# Side-chain swaps in a minibinder against Cryptosporidium RNA polymerase II

The most distinctive residue of this site was a phenylalanine right after the target's first methionine, offering both a ring to pack against and a backbone to hydrogen-bond with. The target was a putative DNA-directed RNA polymerase II protein from Cryptosporidium, possibly a single domain, and the binder was a helical miniprotein of 73 residues. All structures and outcomes here were computed, not measured in an assay.

Target sequence: MFFFVELWRNISVKPSQLGPRYNEHIDDILRSQVEGQRAPPYGYVVCVIKIILKQPGRVQDSTGLIIVPVKYQAIVYRPIKGEVVDGVVESVNELGVIVDCGPLKRVFVSQSALPENMVYKSGIDGQSSRIYIDTKTQIQIKQNSQVRLRLRGVNNETLSAVAEMNSDFLGPIDDSIQ

Starting binder, the initial running best: RKSLPEALAEFAEEKLKAVAPRTRRRLRRVAKKLAREGNIEALRELIYVIHLITHGGKNAGVFLRTFLARYEN

This is the structural model for those sequences.
């Protein structure tokens, strides 16, 4: 689930960056440090919306760098138990599947939480292929399969989750276009 | 004074300048639709999708198609 938050970050600025492009440097440094990173307790920082405030810089005597406290608004992602998400199967094994759900990069679905009648198969003569196949419908779950999941448990420290797809409105999403 | 949906749509349109013209046009249309509907959650997801495709994120094409399939019509 995506949220707006206001956050503080102390950024380090070189004296050479104090020129007429100072505000551009502050924007670039902030975005490079926070976008795509975790921000506990809020979750994963997706994008900086705007800088709210830049406080006066202080010279750090030990380094000669200028420390600038910056307050900014961002969009963050925080996984919520019970949330329905779509994802792409990254890997398949006997224990279940790992799914990439966008900002939530590693979601595990155990074999017991897969759709009913799924059977694990690995390899065909001379090939290594790991799939789950429904013995009734012949629908497959394999690497790059698109799936719809419900989050059952979340870990905000690792930005990971455990999910299920064993419900009528969950599981493989039909990609009948070619 | 702009509403929150309008402000998010404007932010999304600014980020769309880095997106290929065909995709930019489709997503701009969706952003305007979502703003009219007041769909703040979908506008936040749109900003994530734009960020993903402009930074070469893994599976970006799949997430873009899924987003468009959900919200374009």
């Amino acid at each position: 689930m995506f949220f707006f938050v206001e956050l503080w970050r102390n950024i380090s600025v070189k004296p050479s960056q104090l020129g007429p492009r100072y505000n551009e440097h502050i924007d670039d440094i902030l975005r490079s440090q926070v976008e795509g990173q975790r921000a506990p307790p809020y979750g994963y920082v997706v994008c900086v919306i705007k800088i709210i405030l830049k406080q006066p810089g202080r010279v750090q005597d030990s380094t000669g760098l200028i420390i600038v406290p910056v307050k900014y608004q961002a969009i963050v992602y925080r996984p919520i138990k019970g949330e329905v998400v779509d994802g792409v199967v990254e890997s398949v094994n006997e224990l279940g599947v790992i799914v990439d759900c966008g900002p939530l990069k590693r979601v595990f679905v155990s074999q017991s939480a897969l759709p009913e009648n799924m059977v694990y198969k690995s390899g065909i003569d001379g090939q290594s292929s790991r799939i789950y196949i429904d013995t009734k419908t012949q629908i497959q779950i394999k690497q790059n399969s698109q799936v719809r999941l419900r989050l059952r448990g979340v870990n905000n420290e690792t930005l990971s989750a455990v999910a299920e797809m064993n419900s009528d409105f969950l599981g493989p999403i039909d990609d009948s276009i070619q | 004074r702009k509403s929150l949906p309008e402000a998010l749509a404007e932010f999304a349109e600014e980020k769309l300048k880095a997106v290929a013209p065909r995709t930019r046009r489709r997503l701009r249309r969706v952003a305007k639709k979502l703003a009219r509907e007041g769909n703040i959650e979908a506008l936040r997801e749109l900003i994530y999708v734009i960020h993903l495709i402009t930074h070469g994120g893994k599976n970006a094409g799949v997430f873009l198609r899924t987003f468009l399939a959900r919200y374009e019509n």

## Helix 1 and the hydrophobic surface

The way I saw it, L to F at position 8 with F to L at position 11 was a predicted loss for binding. Binder L8 had rested on target F4, and binder F11 on target C47 and I49. The variant had no reliable pose. Both swaps stayed hydrophobic, so shape may have been the problem.

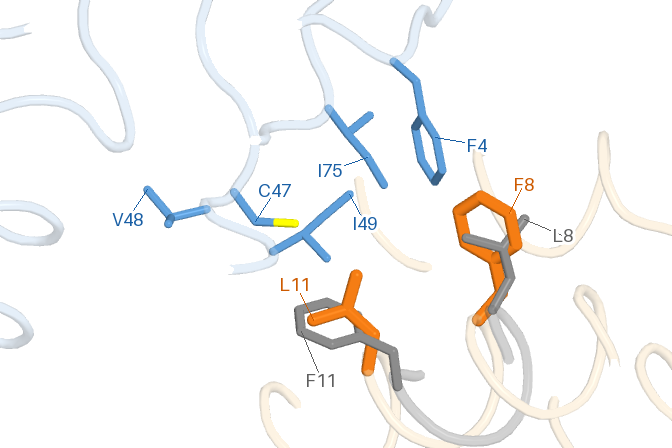
L to F at position 8 and F to L at position 11, with old side chains gray, new ones orange, and target residues including F4, C47 and I49 blue. The close-ups each come from a single predicted structure, whose polar contacts are dashed; the text goes by what most predictions agree on, which may be fewer bonds.

The variant with Y to I at position 48 and K to H at position 58 was built from the running best, and was modelled as much the weaker binder. Binder Y48 had lain against target F2, V46, G102 and P103, while binder K58 paired with target E90. No dependable pose emerged, perhaps because isoleucine lacks the broad ring and histidine is mostly uncharged.

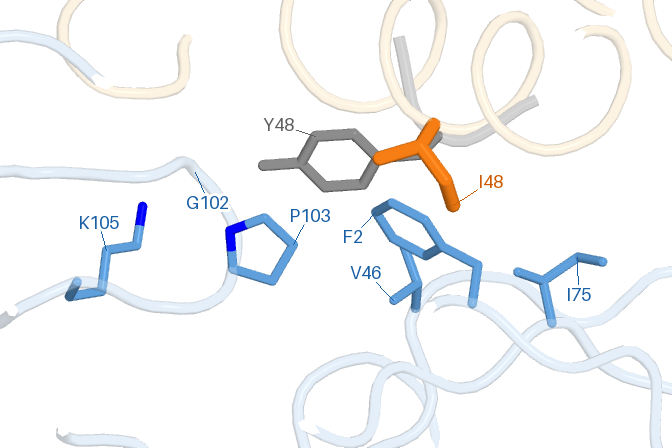
Y to I at position 48, beside target F2, V46, G102 and P103.

It seemed that F to Y at position 11 with Y to W at position 48 left predicted affinity lower. Both swaps enlarged an aromatic side chain, one by target C47 and I49, the other by target F2 and P103. Crowding was plausible, but the new placement was too uncertain to show it.

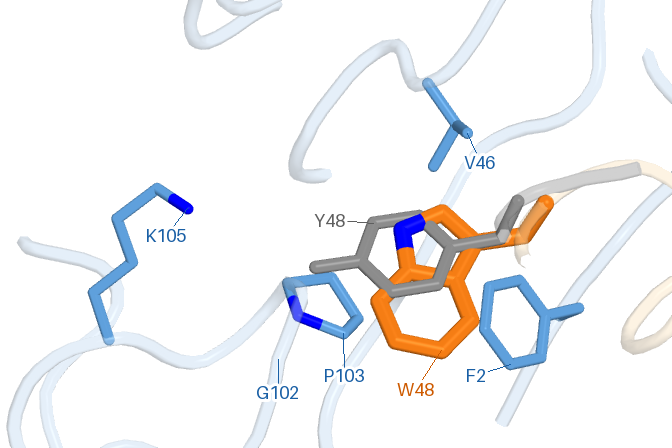
Y to W at position 48, near target F2, V46 and P103.

When F to L at position 11 and N to E at position 59 were introduced, computed binding declined sharply. Binder N59 had touched target V88 and hydrogen-bonded to target D100. Glutamate could have repelled that aspartate, although without a trustworthy pose I couldn't separate this from the helix 1 swap.

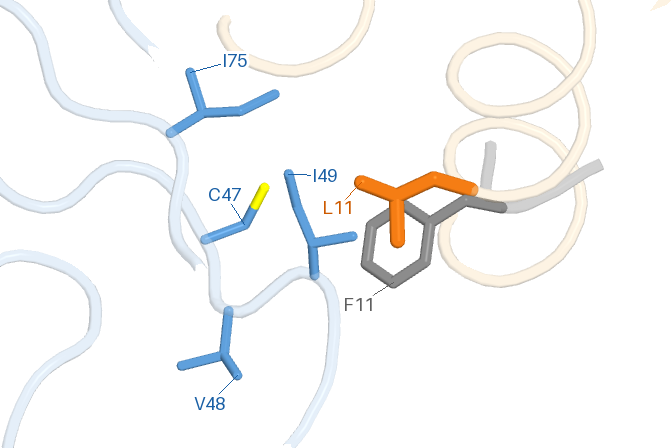
F to L at position 11, facing target C47 and I49.

Following L to P at position 8 and I to L at position 47, the target was predicted to be bound worse than by the running best. Binder L8 had covered target F4, and binder I47 target C47 and I75. The new contacts were unresolved. I suspected the proline, which lacks the backbone NH that a helix relies on.

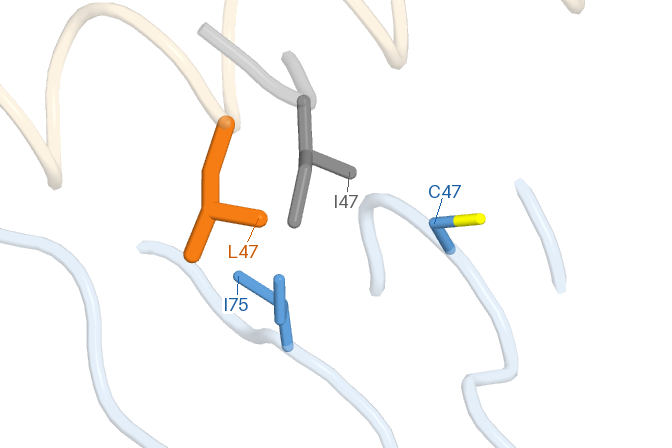
I to L at position 47, overlaid on the earlier pose with target C47 and I75.

## Helix 4 and the acidic patch

My read on E to K at position 41 with F to K at position 63 was a large loss in predicted affinity. Binder E41 had hydrogen-bonded to the backbone of target F2, and binder F63 had lain across target D100, C101 and G102. The variant couldn't be placed with confidence. Burying a lysine may have cost more than nearby acids repaid.

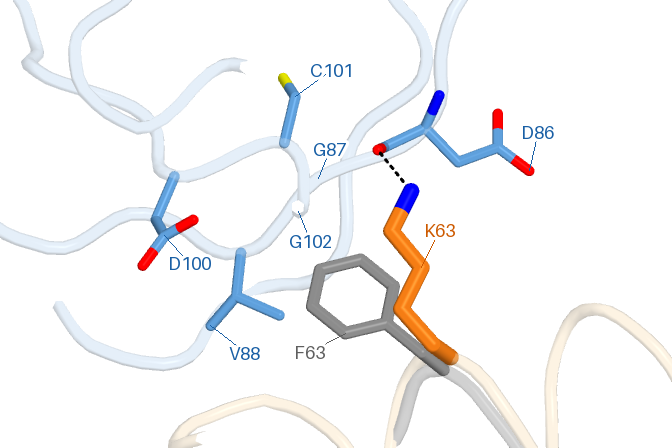
F to K at position 63, near target D86, D100 and C101.

As I saw it, N to Y at position 59 with R to I at position 70 was a heavy loss for modelled binding. Isoleucine could not keep binder R70's salt bridge to target D86, and tyrosine added bulk beside target V88 and D100. Either might have mattered, since no clear pose told them apart.

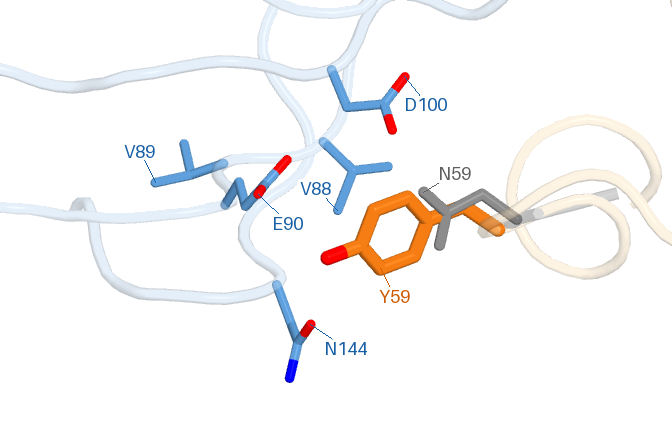
N to Y at position 59, beside target V88, E90 and D100.

The variant with F to V at position 11 and F to N at position 63 was predicted to be by far the stronger binder, and it became the running best. Binder V11 kept contact with target I49 but let go of C47. Binder N63 traded the ring's packing for a hydrogen bond to the backbone of target D86.

Elsewhere, binder K15 gained a salt bridge to target E35, binder I40 reached target F4, and binder H51 hydrogen-bonded to target Y44. Binder Y48 left target G102, and binder N59 left target V88 and D100. The smaller side chains may have let the helices settle differently, but neither swap could be credited alone.

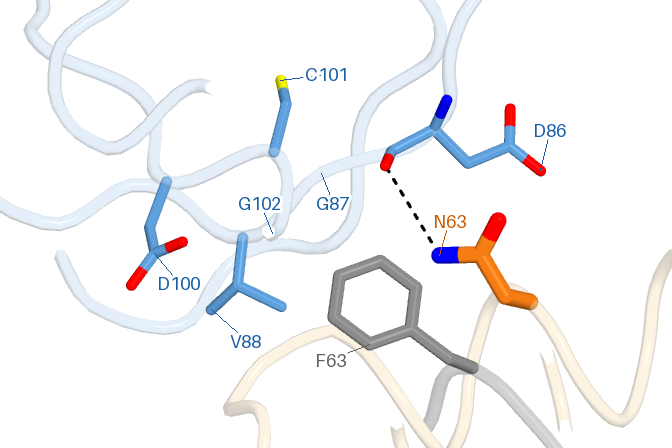
F to N at position 63, with target D86, D100 and C101.

## Around target F4

It appeared that L to V at position 4 with I to V at position 40 left predicted affinity about where it was, so neither was kept. Both valines still touched target F4, suggesting that these positions tolerated shorter hydrophobic side chains.

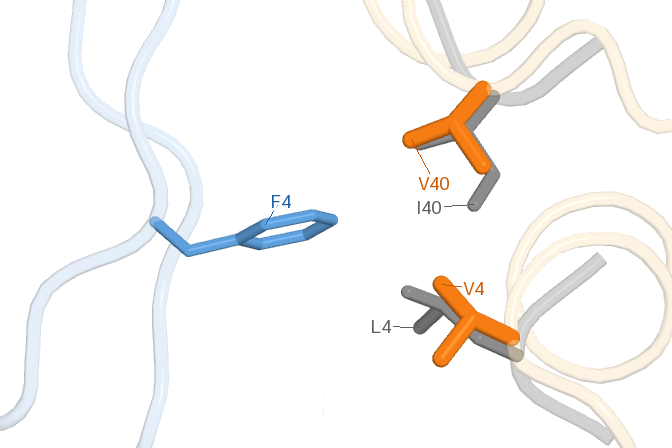
L to V at position 4 and I to V at position 40, around target F4.

When L to Y at position 4 and K to R at position 15 went into the running best, computed binding fell steeply. Binder Y4 stayed on target F4 and added a hydrogen bond to Q73. Binder R15 kept the salt bridge to target E35, remained near positively charged R31, and exchanged packing on C47 for a bond to the V48 backbone.

Those local contacts didn't explain the drop. Farther away, however, binder K58, N59 and N63 lost contacts with target D100, C101 and D86, respectively, which may have outweighed the new bonds.

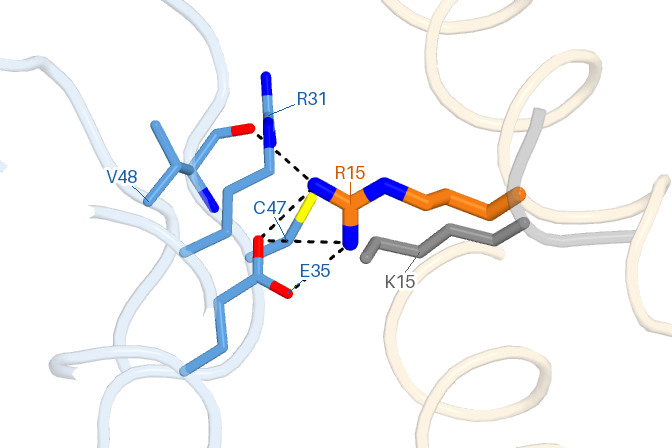
K to R at position 15, among target R31, E35, C47 and V48.

Following L to H at position 8 and E to L at position 45, the target was expected to be bound far worse. Binder L8 had packed against target F4 and I49, whereas histidine only grazed I75. Binder L45 met target F2 more fully than glutamate had.

The binder also shifted. Its Y48 gained hydrogen bonds to target G102 and K105, but its L4 and I40 came off target F4, and its H51 lost the bond to target Y44. I inferred that uncovering F4 was costly.

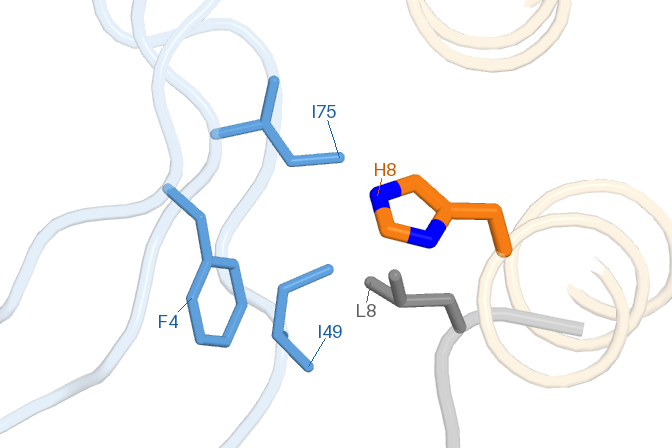
L to H at position 8, near target F4, I49 and I75.

## The I49 and D86 sides of the site

My read on V to M at position 11 with V to E at position 62 was a large predicted loss. Binder V11 had sat on target I49, and binder V62 against target D86 and Q146. No convincing pose remained. Glutamate may have repelled D86, or the longer methionine may have fitted poorly.

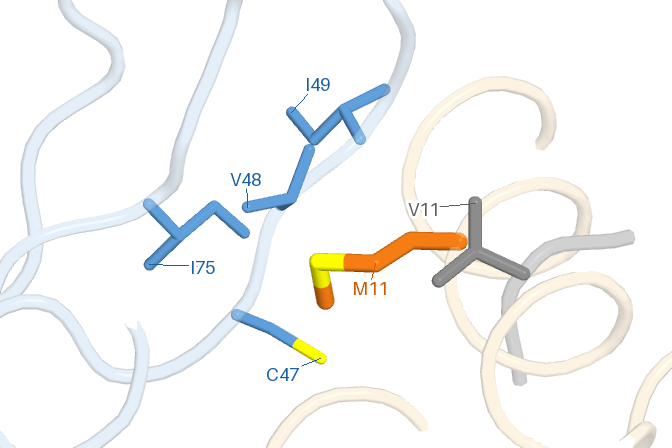
V to M at position 11, beside target C47, I49 and I75.

To my eye, I to N at position 47 with V to L at position 62 was a major loss for computed binding. The pose was uncertain, but asparagine put a polar group where isoleucine had covered nonpolar target C47 and I75. Leucine might also have crowded target D86 and Q146.

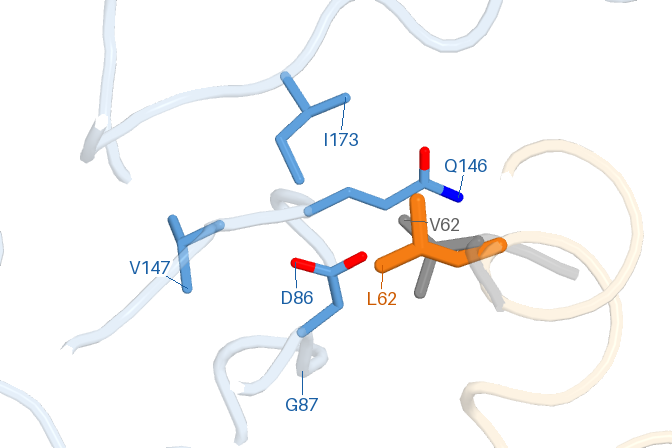
V to L at position 62, near target D86, Q146 and I173.

## Helices 1 and 3 over target F2, F4 and I75

Built from the running best, the variant with L to M at position 8 and Y to S at position 48 was modelled as a far weaker binder. Serine made no lasting contact where tyrosine had covered target F2, V46 and P103. The pose moved, taking binder position 8 from target F4 and I49 to V46. Binder L4, K15 and R44 lost their respective contacts with target F4, E35 and F2. Removing the ring plausibly cost the binder an anchor.

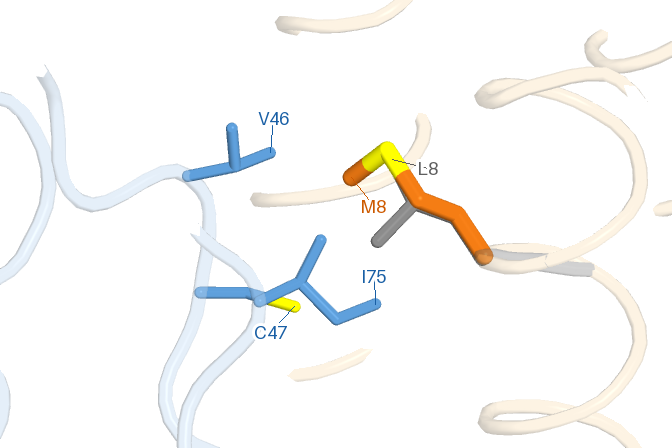
L to M at position 8, with the old binder overlaid on the new pose beside target V46, C47 and I75.

It seemed that L to R at position 8 with K to I at position 15 left predicted affinity much lower. Arginine brought charge to a position facing target F4 and I49, while isoleucine could not pair with target E35. Both were plausible causes, though the variant had no reliable placement.

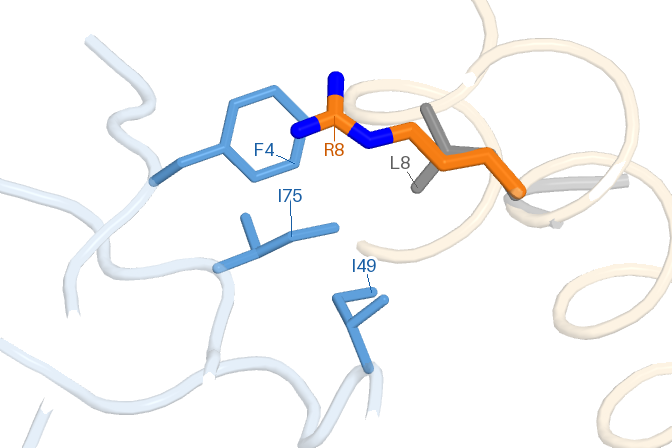
L to R at position 8, overlaid on the earlier pose with target F4, I49 and I75.

When R to M at position 44 and I to L at position 47 were introduced, predicted binding improved, and both swaps were kept. Binder M44 touched target F2, F4 and I75 as arginine had, presumably without the cost of burying a charge. Binder L47 kept target I75 but lost C47. Its presence here suggested that proline caused the earlier loss involving this leucine, though neither was tried alone.

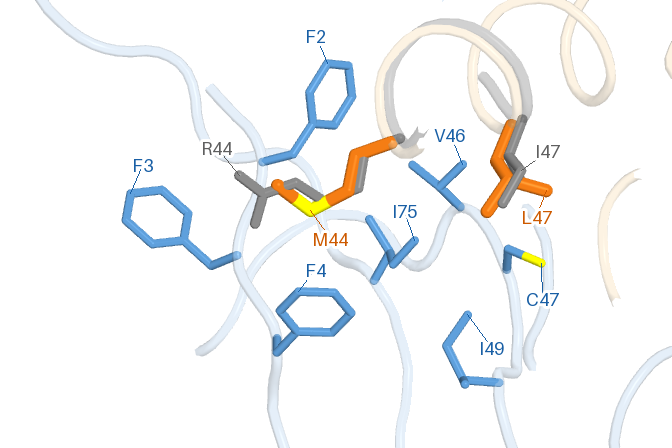
R to M at position 44 and I to L at position 47, against target F2, F4, C47 and I75.

## The whole interface

The best design overall carried V11, M44, L47 and N63. It had a confidently modelled interface and was predicted to bind far better than the start.

Final sequence: RKSLPEALAEVAEEKLKAVAPRTRRRLRRVAKKLAREGNIEALMELLYVIHLITHGGKNAGVNLRTFLARYEN

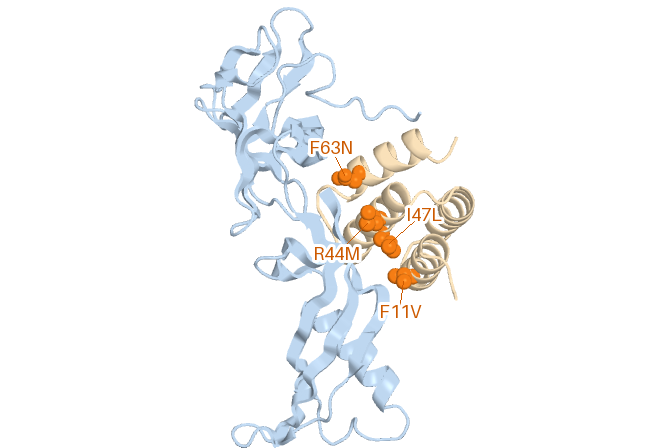
The final complex, with the target pale blue, the binder pale orange, and side chains differing from the start as orange spheres.

The predictions favored aliphatic side chains at binder positions 4, 8, 11, 40, 44 and 47, covering target F2, F4, I49 and I75, plus tyrosine at 48 over target F2, V46 and P103. Around that core they favored polar partners: binder K15 and K58 for target E35 and E90, binder H51 for target Y44, and binder N59, N63 and T66 for target D86, with a compact valine at 62.

Because the swaps came in pairs, the warnings were tentative. The predictions favored keeping binder L8 and Y48, and avoiding a polar residue at 47, lysine at 63, and acidic or bulkier residues at 59 and 62.